# Side-chain swaps in a minibinder for an amidase

The target is N-acetylmuramoyl-L-alanine amidase from Eubacteriales.

Target sequence: MDWQKIVVHHSASPINVRRGKEIVPVNAAMIREWHLTKGWSDIGYHFIILPDGRCEDGRPLYRPGAHCNVGHRNFIGIGICLVGDFSQLEEVPEAQMNGLIDKISSLMAAFHLKPEDIELHREVSGAATECPGRYFPDDILRKELQERLS

Starting binder sequence: MTEDERFFFTEKEILKEVKPGLPREGAEAAQRLIEKIEKALREKWPKEELDKLESELQQFFEEFVQ

Folding the sequences together gives this model.
């Protein structure tokens, strides 16, 4: 694959769900389960960032994603998904933001990307979405990425 | 060259790299897509046809590139 972009998403889901009598965390395995149930071949995102900042692998990087149908982003954009609904949750946990920034920085080094190649889903031209939610702190993301270049 | 044309040119080159590692059916599908992309670029296909071609590329990778 010729990765040129990173596209940031949220799952638009609760961070925990009920399974019978238990409350279980939403993670890459559960999101994969949801996407397989929709008839997809695998999870649509390449990486999943948990609320505690852990990063789990999703779809392998040698395959196109299934996370953004416009601007060729499934083919040229690495999909990273934060677990949560940041149209409802007024804050992204600091640990989760740190985990996201660490993963983005690692991928930027690996694929020679610049901060301007990092996009929110709603910023992709032609995307009709509010993803990754109105409370996602784009200003914090941009500030932290610039600081890591210096 | 337009952004769409650059995208399809790059995907054509990727198909050429992937093709040798595929079973016969996959290699044949890759070759048909390479030729279809070459035609699309040569004939300057409209956006609707390029979108269909991208969908065909997506299906190819889903089926043959595990």
């Amino acid at each position: 694959m010729d990765w040129q972009k990173i596209v940031v998403h949220h799952s638009a889901s609760p961070i925990n769900v009920r399974r019978g009598k238990e409350i279980v965390p939403v993670n890459a395995a559960m999101i994969r389960e949801w996407h397989l149930t929709k008839g997809w071949s695998d999870i649509g995102y390449h990486f999943i960032i948990l609320p505690d900042g852990r990063c789990e692998d999703g779809r392998p990087l040698y395959r196109p994603g299934a996370h953004c149908n416009v601007g060729h982003r499934n083919f040229i954009g690495i999909g990273i998904c934060l677990v949560g609904d940041f149209s409802q949750l007024e804050e992204v946990p600091e640990a989760q933001m740190n985990g996201l920034i660490d993963k983005i920085s690692s991928l930027m080094a690996a694929f020679h990307l610049k901060p301007e190649d990092i996009e929110l889903h709603r910023e992709v031209s032609g995307a009709a979405t509010e993803c990754p939610g109105r409370y996602f702190p784009d200003d914090i993301l941009r500030k932290e990425l610039q600081e890591r270049l210096s | 060259m337009t952004e769409d044309e650059r995208f399809f040119f790059t995907e054509k080159e990727i198909l050429k790299e992937v093709k040798p590692g595929l079973p016969r059916e996959g290699a044949e599908a890759a070759q048909r897509l390479i030729e279809k992309i070459e035609k699309a670029l040569r004939e300057k296909w409209p956006k609707e046809e390029l979108d269909k071609l991208e969908s065909e590329l997506q299906q190819f990778f889903e089926e043959f590139v595990q």

All structures and outcomes here are computed rather than measured, with each effect judged by comparing predicted interfaces.

## 1. p.Glu62Leu

The starting binder serves as the reference until a variant improves on it. Its Glu62, in helix 3, hydrogen-bonds to target Ser41 and forms salt bridges with target Arg59 and Arg63. What does leucine do here?

Result: Computed binding goes down sharply, and the binder can no longer be placed reliably. Leucine offers neither charge nor side-chain hydrogen bonding, which probably leaves this polar, positive patch without a partner.

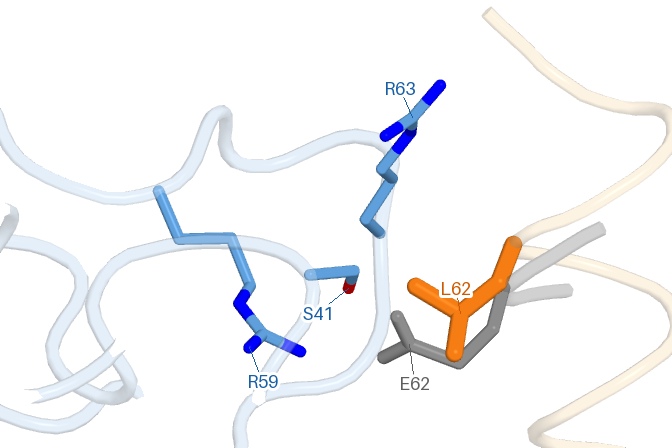
The p.Glu62Leu swap, with the old side chain gray, the new one orange, and target Ser41, Arg59 and Arg63 blue. The close-ups each come from a single predicted structure, whose polar contacts are dashed; some don't hold up in repeat predictions, and the text doesn't count them.

## 2. p.Phe7Leu

Binder Phe7, in helix 1, rests against target His72, Phe75 and Ile76. How does the smaller leucine compare?

Result: Computed binding is about the same, and the reference keeps Phe7. Leu7 touches target His72 and Ile76 but misses Phe75. Binder Phe8 and Glu11 gain contact with target His72, while binder Thr10 loses touch with target Asp2. The gains may offset the losses.

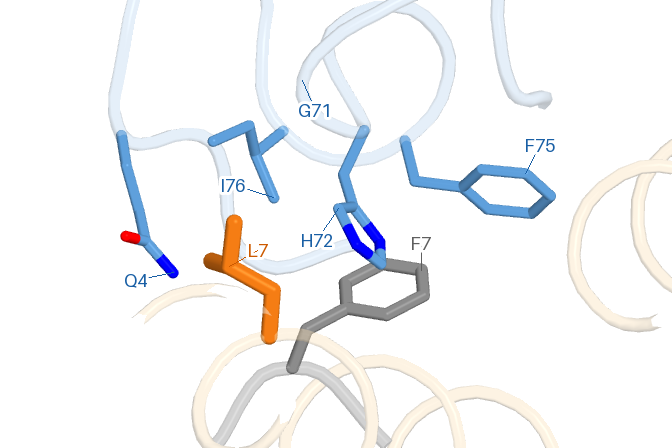
The p.Phe7Leu swap beside target His72, Phe75 and Ile76.

## 3. p.Gln58Lys

In helix 3, binder Gln58 hydrogen-bonds to the backbone of target Gly65 and lies against target Phe75. What follows from a swap to lysine?

Result: By the model, the variant is far less likely to bind, and its position on the target is uncertain. One possible cause is that lysine brings a positive charge near target Arg59 and against the nonpolar ring of target Phe75.

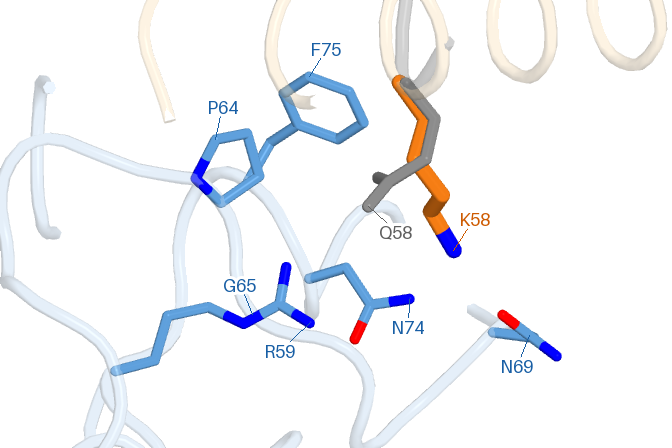
The p.Gln58Lys variant overlaid on the reference pose, with target Arg59, Gly65 and Phe75.

## 4. p.Glu62Tyr

Binder Glu62 links helix 3 to target Ser41, Arg59 and Arg63. What if it becomes tyrosine, an aromatic residue with a hydroxyl group?

Result: There is a large drop in computed binding, and no dependable arrangement emerges. Tyrosine can hydrogen-bond, but it is bulky and neutral, so it probably cannot stand in for a carboxylate facing arginines.

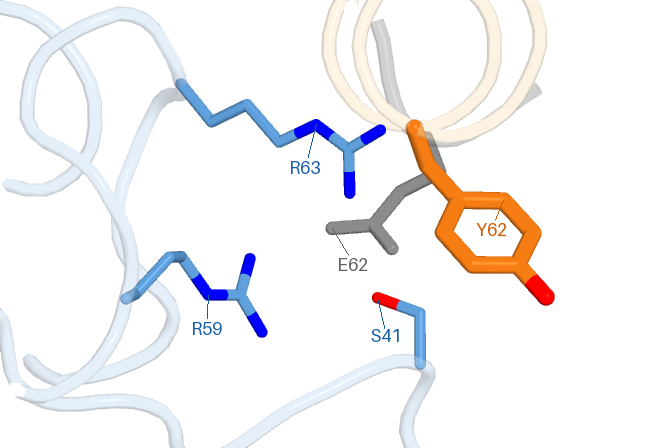
The p.Glu62Tyr swap with target Ser41, Arg59 and Arg63.

## 5. p.Glu54Lys

Binder Glu54, in helix 3, hydrogen-bonds to target His72 and leans on both that residue and target Phe75. What is the effect of reversing its charge with lysine?

Result: Computed binding falls steeply, leaving no trustworthy picture of the complex. Lysine keeps a long nonpolar stem, but its charged tip cannot accept a hydrogen bond, so the pairing with target His72 is plausibly lost.

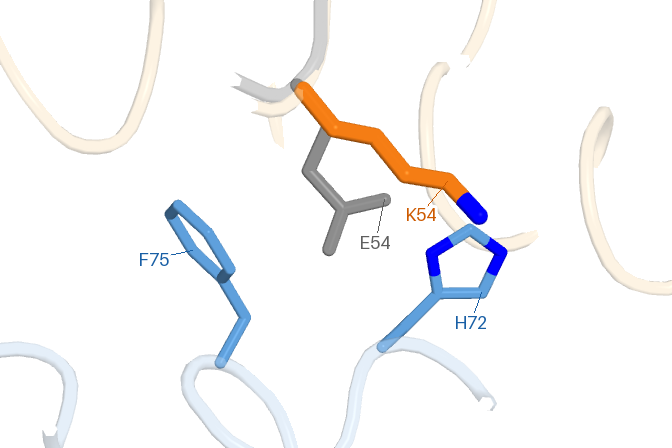
The p.Glu54Lys variant overlaid on the reference pose, with target His72 and Phe75.

## 6. p.Glu11Asp

Binder Glu11, in helix 1, only grazes target Phe75. Aspartate keeps the charge and is one carbon shorter. How does this variant fare?

Result: It is much less likely to bind, by the model, and cannot be positioned with confidence. The faint original contact does not explain so large an effect. Aspartate favors helices less than glutamate and offers a neighboring ring less nonpolar surface, and either could contribute.

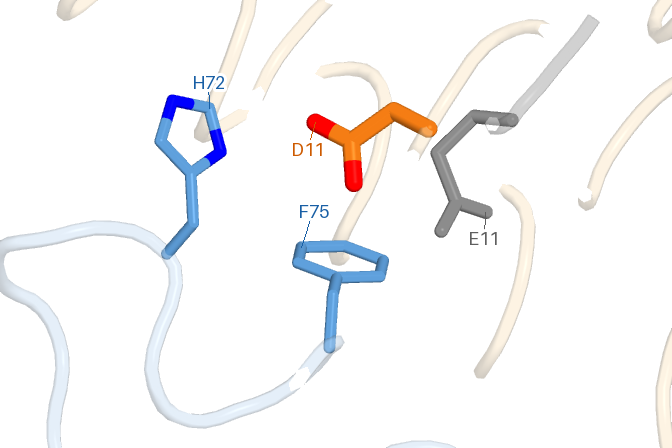
The p.Glu11Asp swap near target His72 and Phe75.

## 7. p.Phe61Leu

The ring of binder Phe61, in helix 3, sits against target Pro64 and Phe75. What happens with leucine in its place?

Result: Computed binding goes down. Leu61 touches the same residues and adds a backbone hydrogen bond to target Arg63. However, binder Thr10 and Ile14 lose contact with target Asp2 and Met1, and binder Glu62 loses its salt bridge to target Arg63. The smaller side chain may let the binder settle differently, loosening contacts elsewhere.

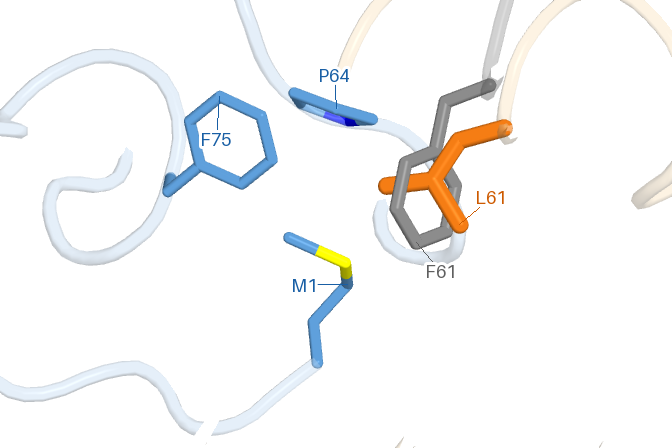
The p.Phe61Leu swap with target Met1, Pro64 and Phe75.

## 8. p.Val65Asp

Val65, in the binder's terminal loop, touches target Tyr62 and makes a backbone hydrogen bond to target Arg63. What does aspartate change?

Result: The model finds the variant about as likely to bind, so Val65 stays. Asp65 still touches target Tyr62 and forms a salt bridge with target Arg63. Meanwhile, binder Glu62 loses its bridge to that arginine, and binder Gln66 loses its backbone hydrogen bond to target Tyr62. The new pairing seems merely to replace existing ones.

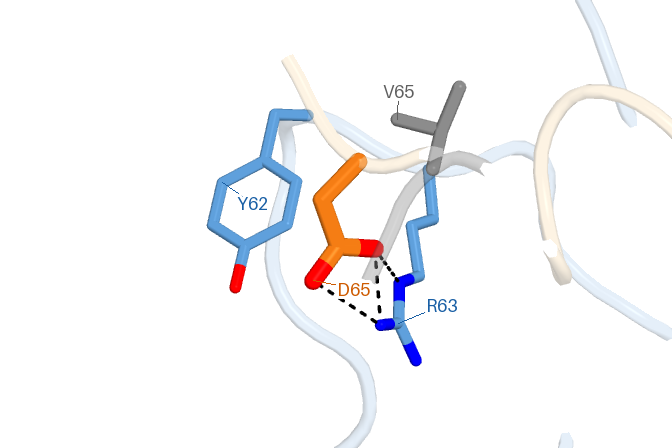
The p.Val65Asp swap beside target Tyr62 and Arg63.

## 9. p.Phe7Trp

Binder Phe7 meets target His72, Phe75 and Ile76 from helix 1. How does the larger ring system of tryptophan compare?

Result: This variant is less likely to bind, by the model, and its contacts cannot be read reliably. Since leucine is tolerated here, the likely problem is size: tryptophan may crowd the available space.

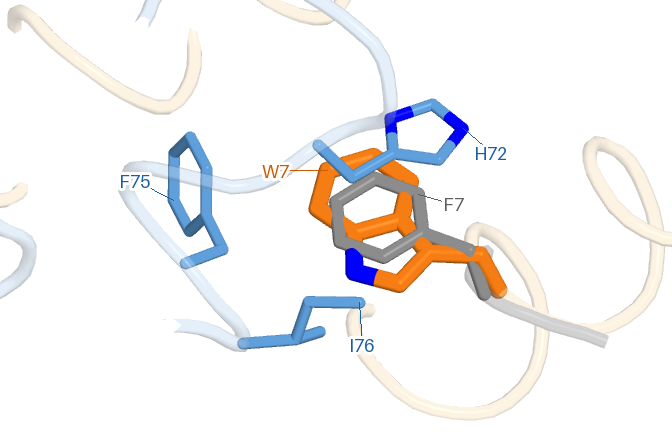
The p.Phe7Trp swap with target His72, Phe75 and Ile76.

## 10. p.Thr10Asn

Binder Thr10, in helix 1, lies against target Asp2. What comes of swapping it for asparagine?

Result: Computed binding declines. Asn10 hydrogen-bonds to target Asp2, but binder Glu62 loses its salt bridge to target Arg63, and binder Gln66 its backbone hydrogen bond to target Tyr62. A small shift of the binder may cost more at these distant sites than the new bond returns.

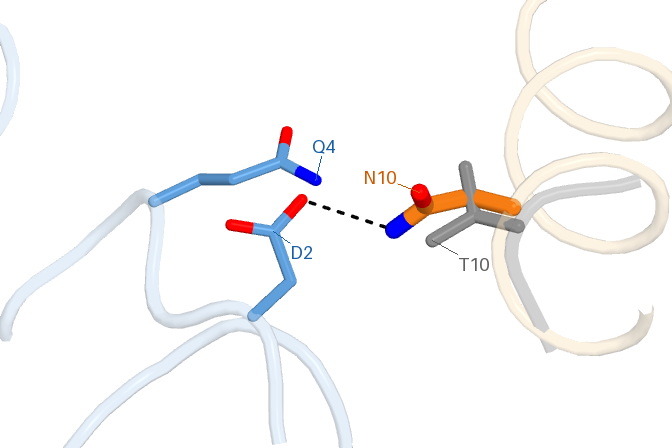
The p.Thr10Asn swap near target Asp2 and Gln4.

## 11. p.Ile14Leu

In helix 1, binder Ile14 contacts target Met1. Leucine has the same atoms, branched differently. What does that swap do?

Result: Computed binding holds roughly steady, and the reference keeps Ile14. Leu14 only brushes target Met1, which suggests that close packing with the end of the target chain matters little.

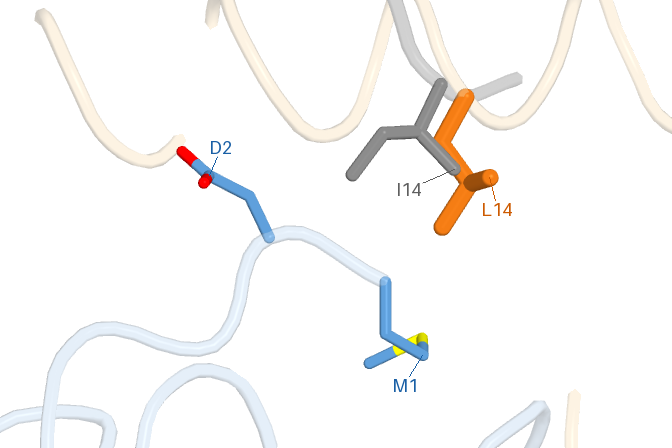
The p.Ile14Leu swap beside target Met1 and Asp2.

## 12. p.Glu62Lys

From helix 3, binder Glu62 pairs with target Ser41, Arg59 and Arg63. How does lysine, also long and charged, fare here?

Result: The model makes this variant far less likely to bind and finds no convincing placement for it. The target arginines probably repel lysine. Together with the leucine and tyrosine variants, this points to a need for negative charge at binder position 62.

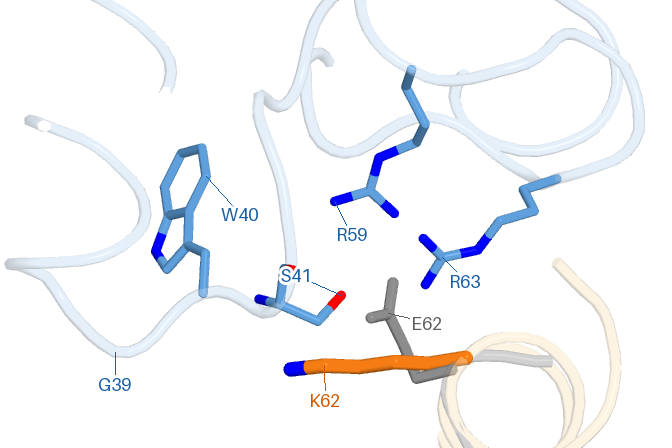
The p.Glu62Lys variant overlaid on the reference pose, with target Ser41, Arg59 and Arg63.

## 13. p.Glu11Ile

Binder Glu11, in helix 1, makes only glancing contact with target Phe75. What happens when it becomes the branched, nonpolar isoleucine?

Result: Computed binding goes up by a large margin, and this variant becomes the reference. Ile11 now packs against target Phe75. A hydrophobic side chain probably suits that ring better than a carboxylate, which is costly to remove from water. That reading also fits the poor showing of aspartate here.

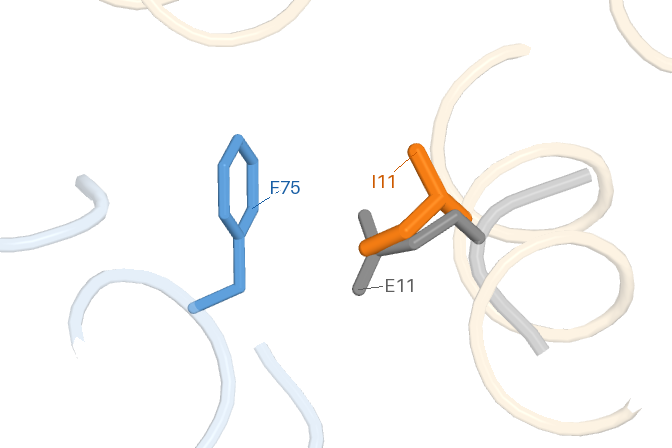
The p.Glu11Ile swap next to target Phe75.

## 14. p.Gln58Phe

In the reference, now carrying Ile11, Gln58 of helix 3 touches target Phe75 and hydrogen-bonds to the backbone of target Gly65. What does phenylalanine do in its place?

Result: The variant is more likely to bind, by the model, and becomes the reference, carrying both Ile11 and Phe58. Phe58 gives up the hydrogen bond and lies against target Phe75. Its broader nonpolar surface probably outweighs that loss, which suggests that lysine's trouble here comes mainly from its charge.

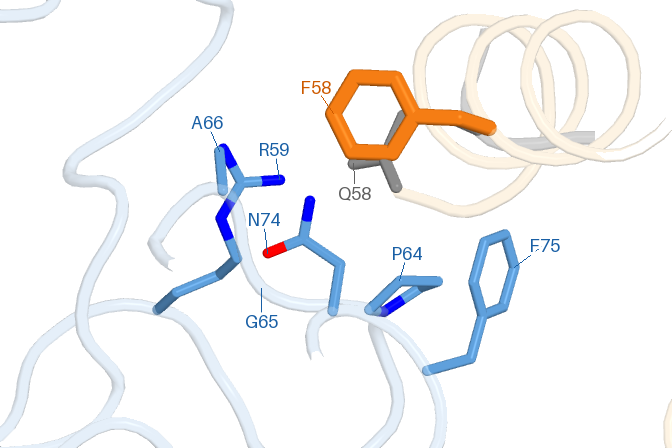
The p.Gln58Phe swap with target Pro64, Gly65, Asn74 and Phe75.

## 15. p.Glu25Lys

Binder Glu25, in helix 2, has no persistent contact with the target. What follows when lysine reverses its charge?

Result: Computed binding is essentially unchanged, and the swap is not kept. Lys25 makes no lasting contact either, so its charge is probably too remote to matter.

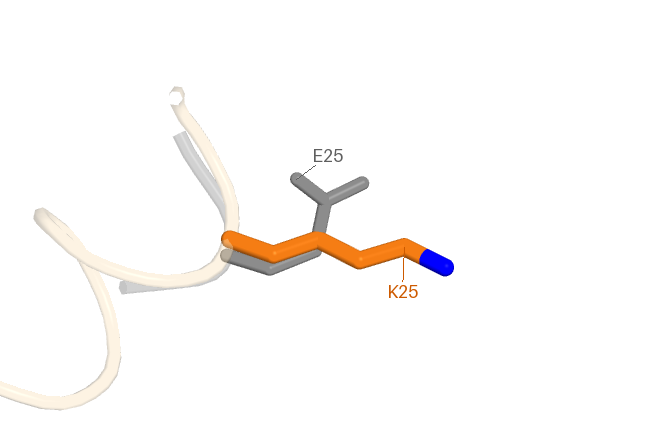
The p.Glu25Lys swap, with no target residue near enough to draw.

## 16. p.Arg24Lys

Binder Arg24, also in helix 2, lacks a regular partner on the target. How does lysine, with the same charge, compare?

Result: By the model, binding is about as likely as before, and Arg24 stays. Lys24 likewise finds no partner, as expected for a position away from the interface.

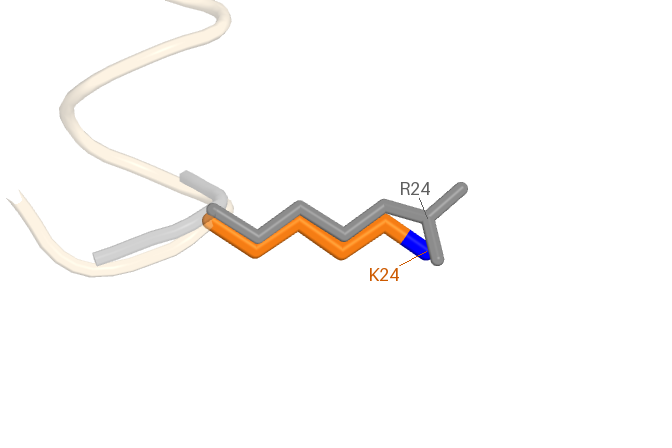
The p.Arg24Lys swap, with no target residue within drawing range.

## 17. p.Gln59Arg

Binder Gln59 follows Phe58 in helix 3 and makes no sustained target contact. What is the effect of arginine here?

Result: Little changes in computed binding, so the reference stands. The new arginine does not engage the target either. Successive helix residues point in different directions, which probably explains why a positive charge is tolerated here but not at binder position 58.

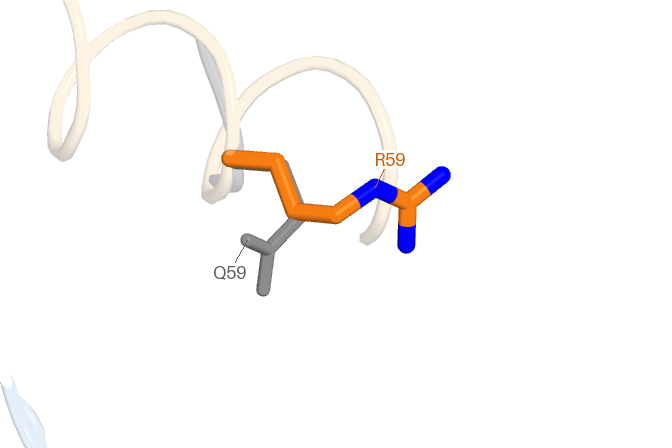
The p.Gln59Arg swap, with no target residue close enough to show.

## What this target wants from a binder

The best design overall is p.Glu11Ile/p.Gln58Phe. Its computed binding is far above that of the starting binder, and its interface is predicted with confidence.

Final binder sequence: MTEDERFFFTIKEILKEVKPGLPREGAEAAQRLIEKIEKALREKWPKEELDKLESELFQFFEEFVQ

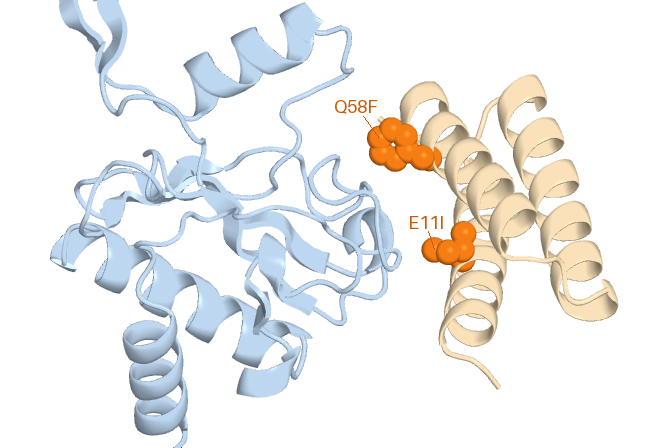
The whole final complex, with the target pale blue, the binder pale orange and the side chains of p.Glu11Ile/p.Gln58Phe as orange spheres.

The predictions favor a hydrophobic cluster around target Phe75, built from binder Phe7 and Ile11 in helix 1 and Leu57, Phe58 and Phe61 in helix 3. Both gains come from making a polar side chain beside that ring nonpolar. Size appears to matter too: binder position 7 accepts phenylalanine or leucine but fares worse with tryptophan, and position 61 prefers phenylalanine to leucine.

They also favor acidic residues flanking the cluster, with binder Glu62 facing target Ser41, Arg59 and Arg63, and binder Glu54 facing target His72. The swaps tried at binder positions 14, 24, 25, 59 and 65 make little difference.

By the model, a binder should avoid lysine at 54 or 58, aspartate at 11, asparagine at 10, and loss of the negative charge at 62. An added hydrogen bond or salt bridge brings no predicted gain in these variants when existing contacts are lost alongside it.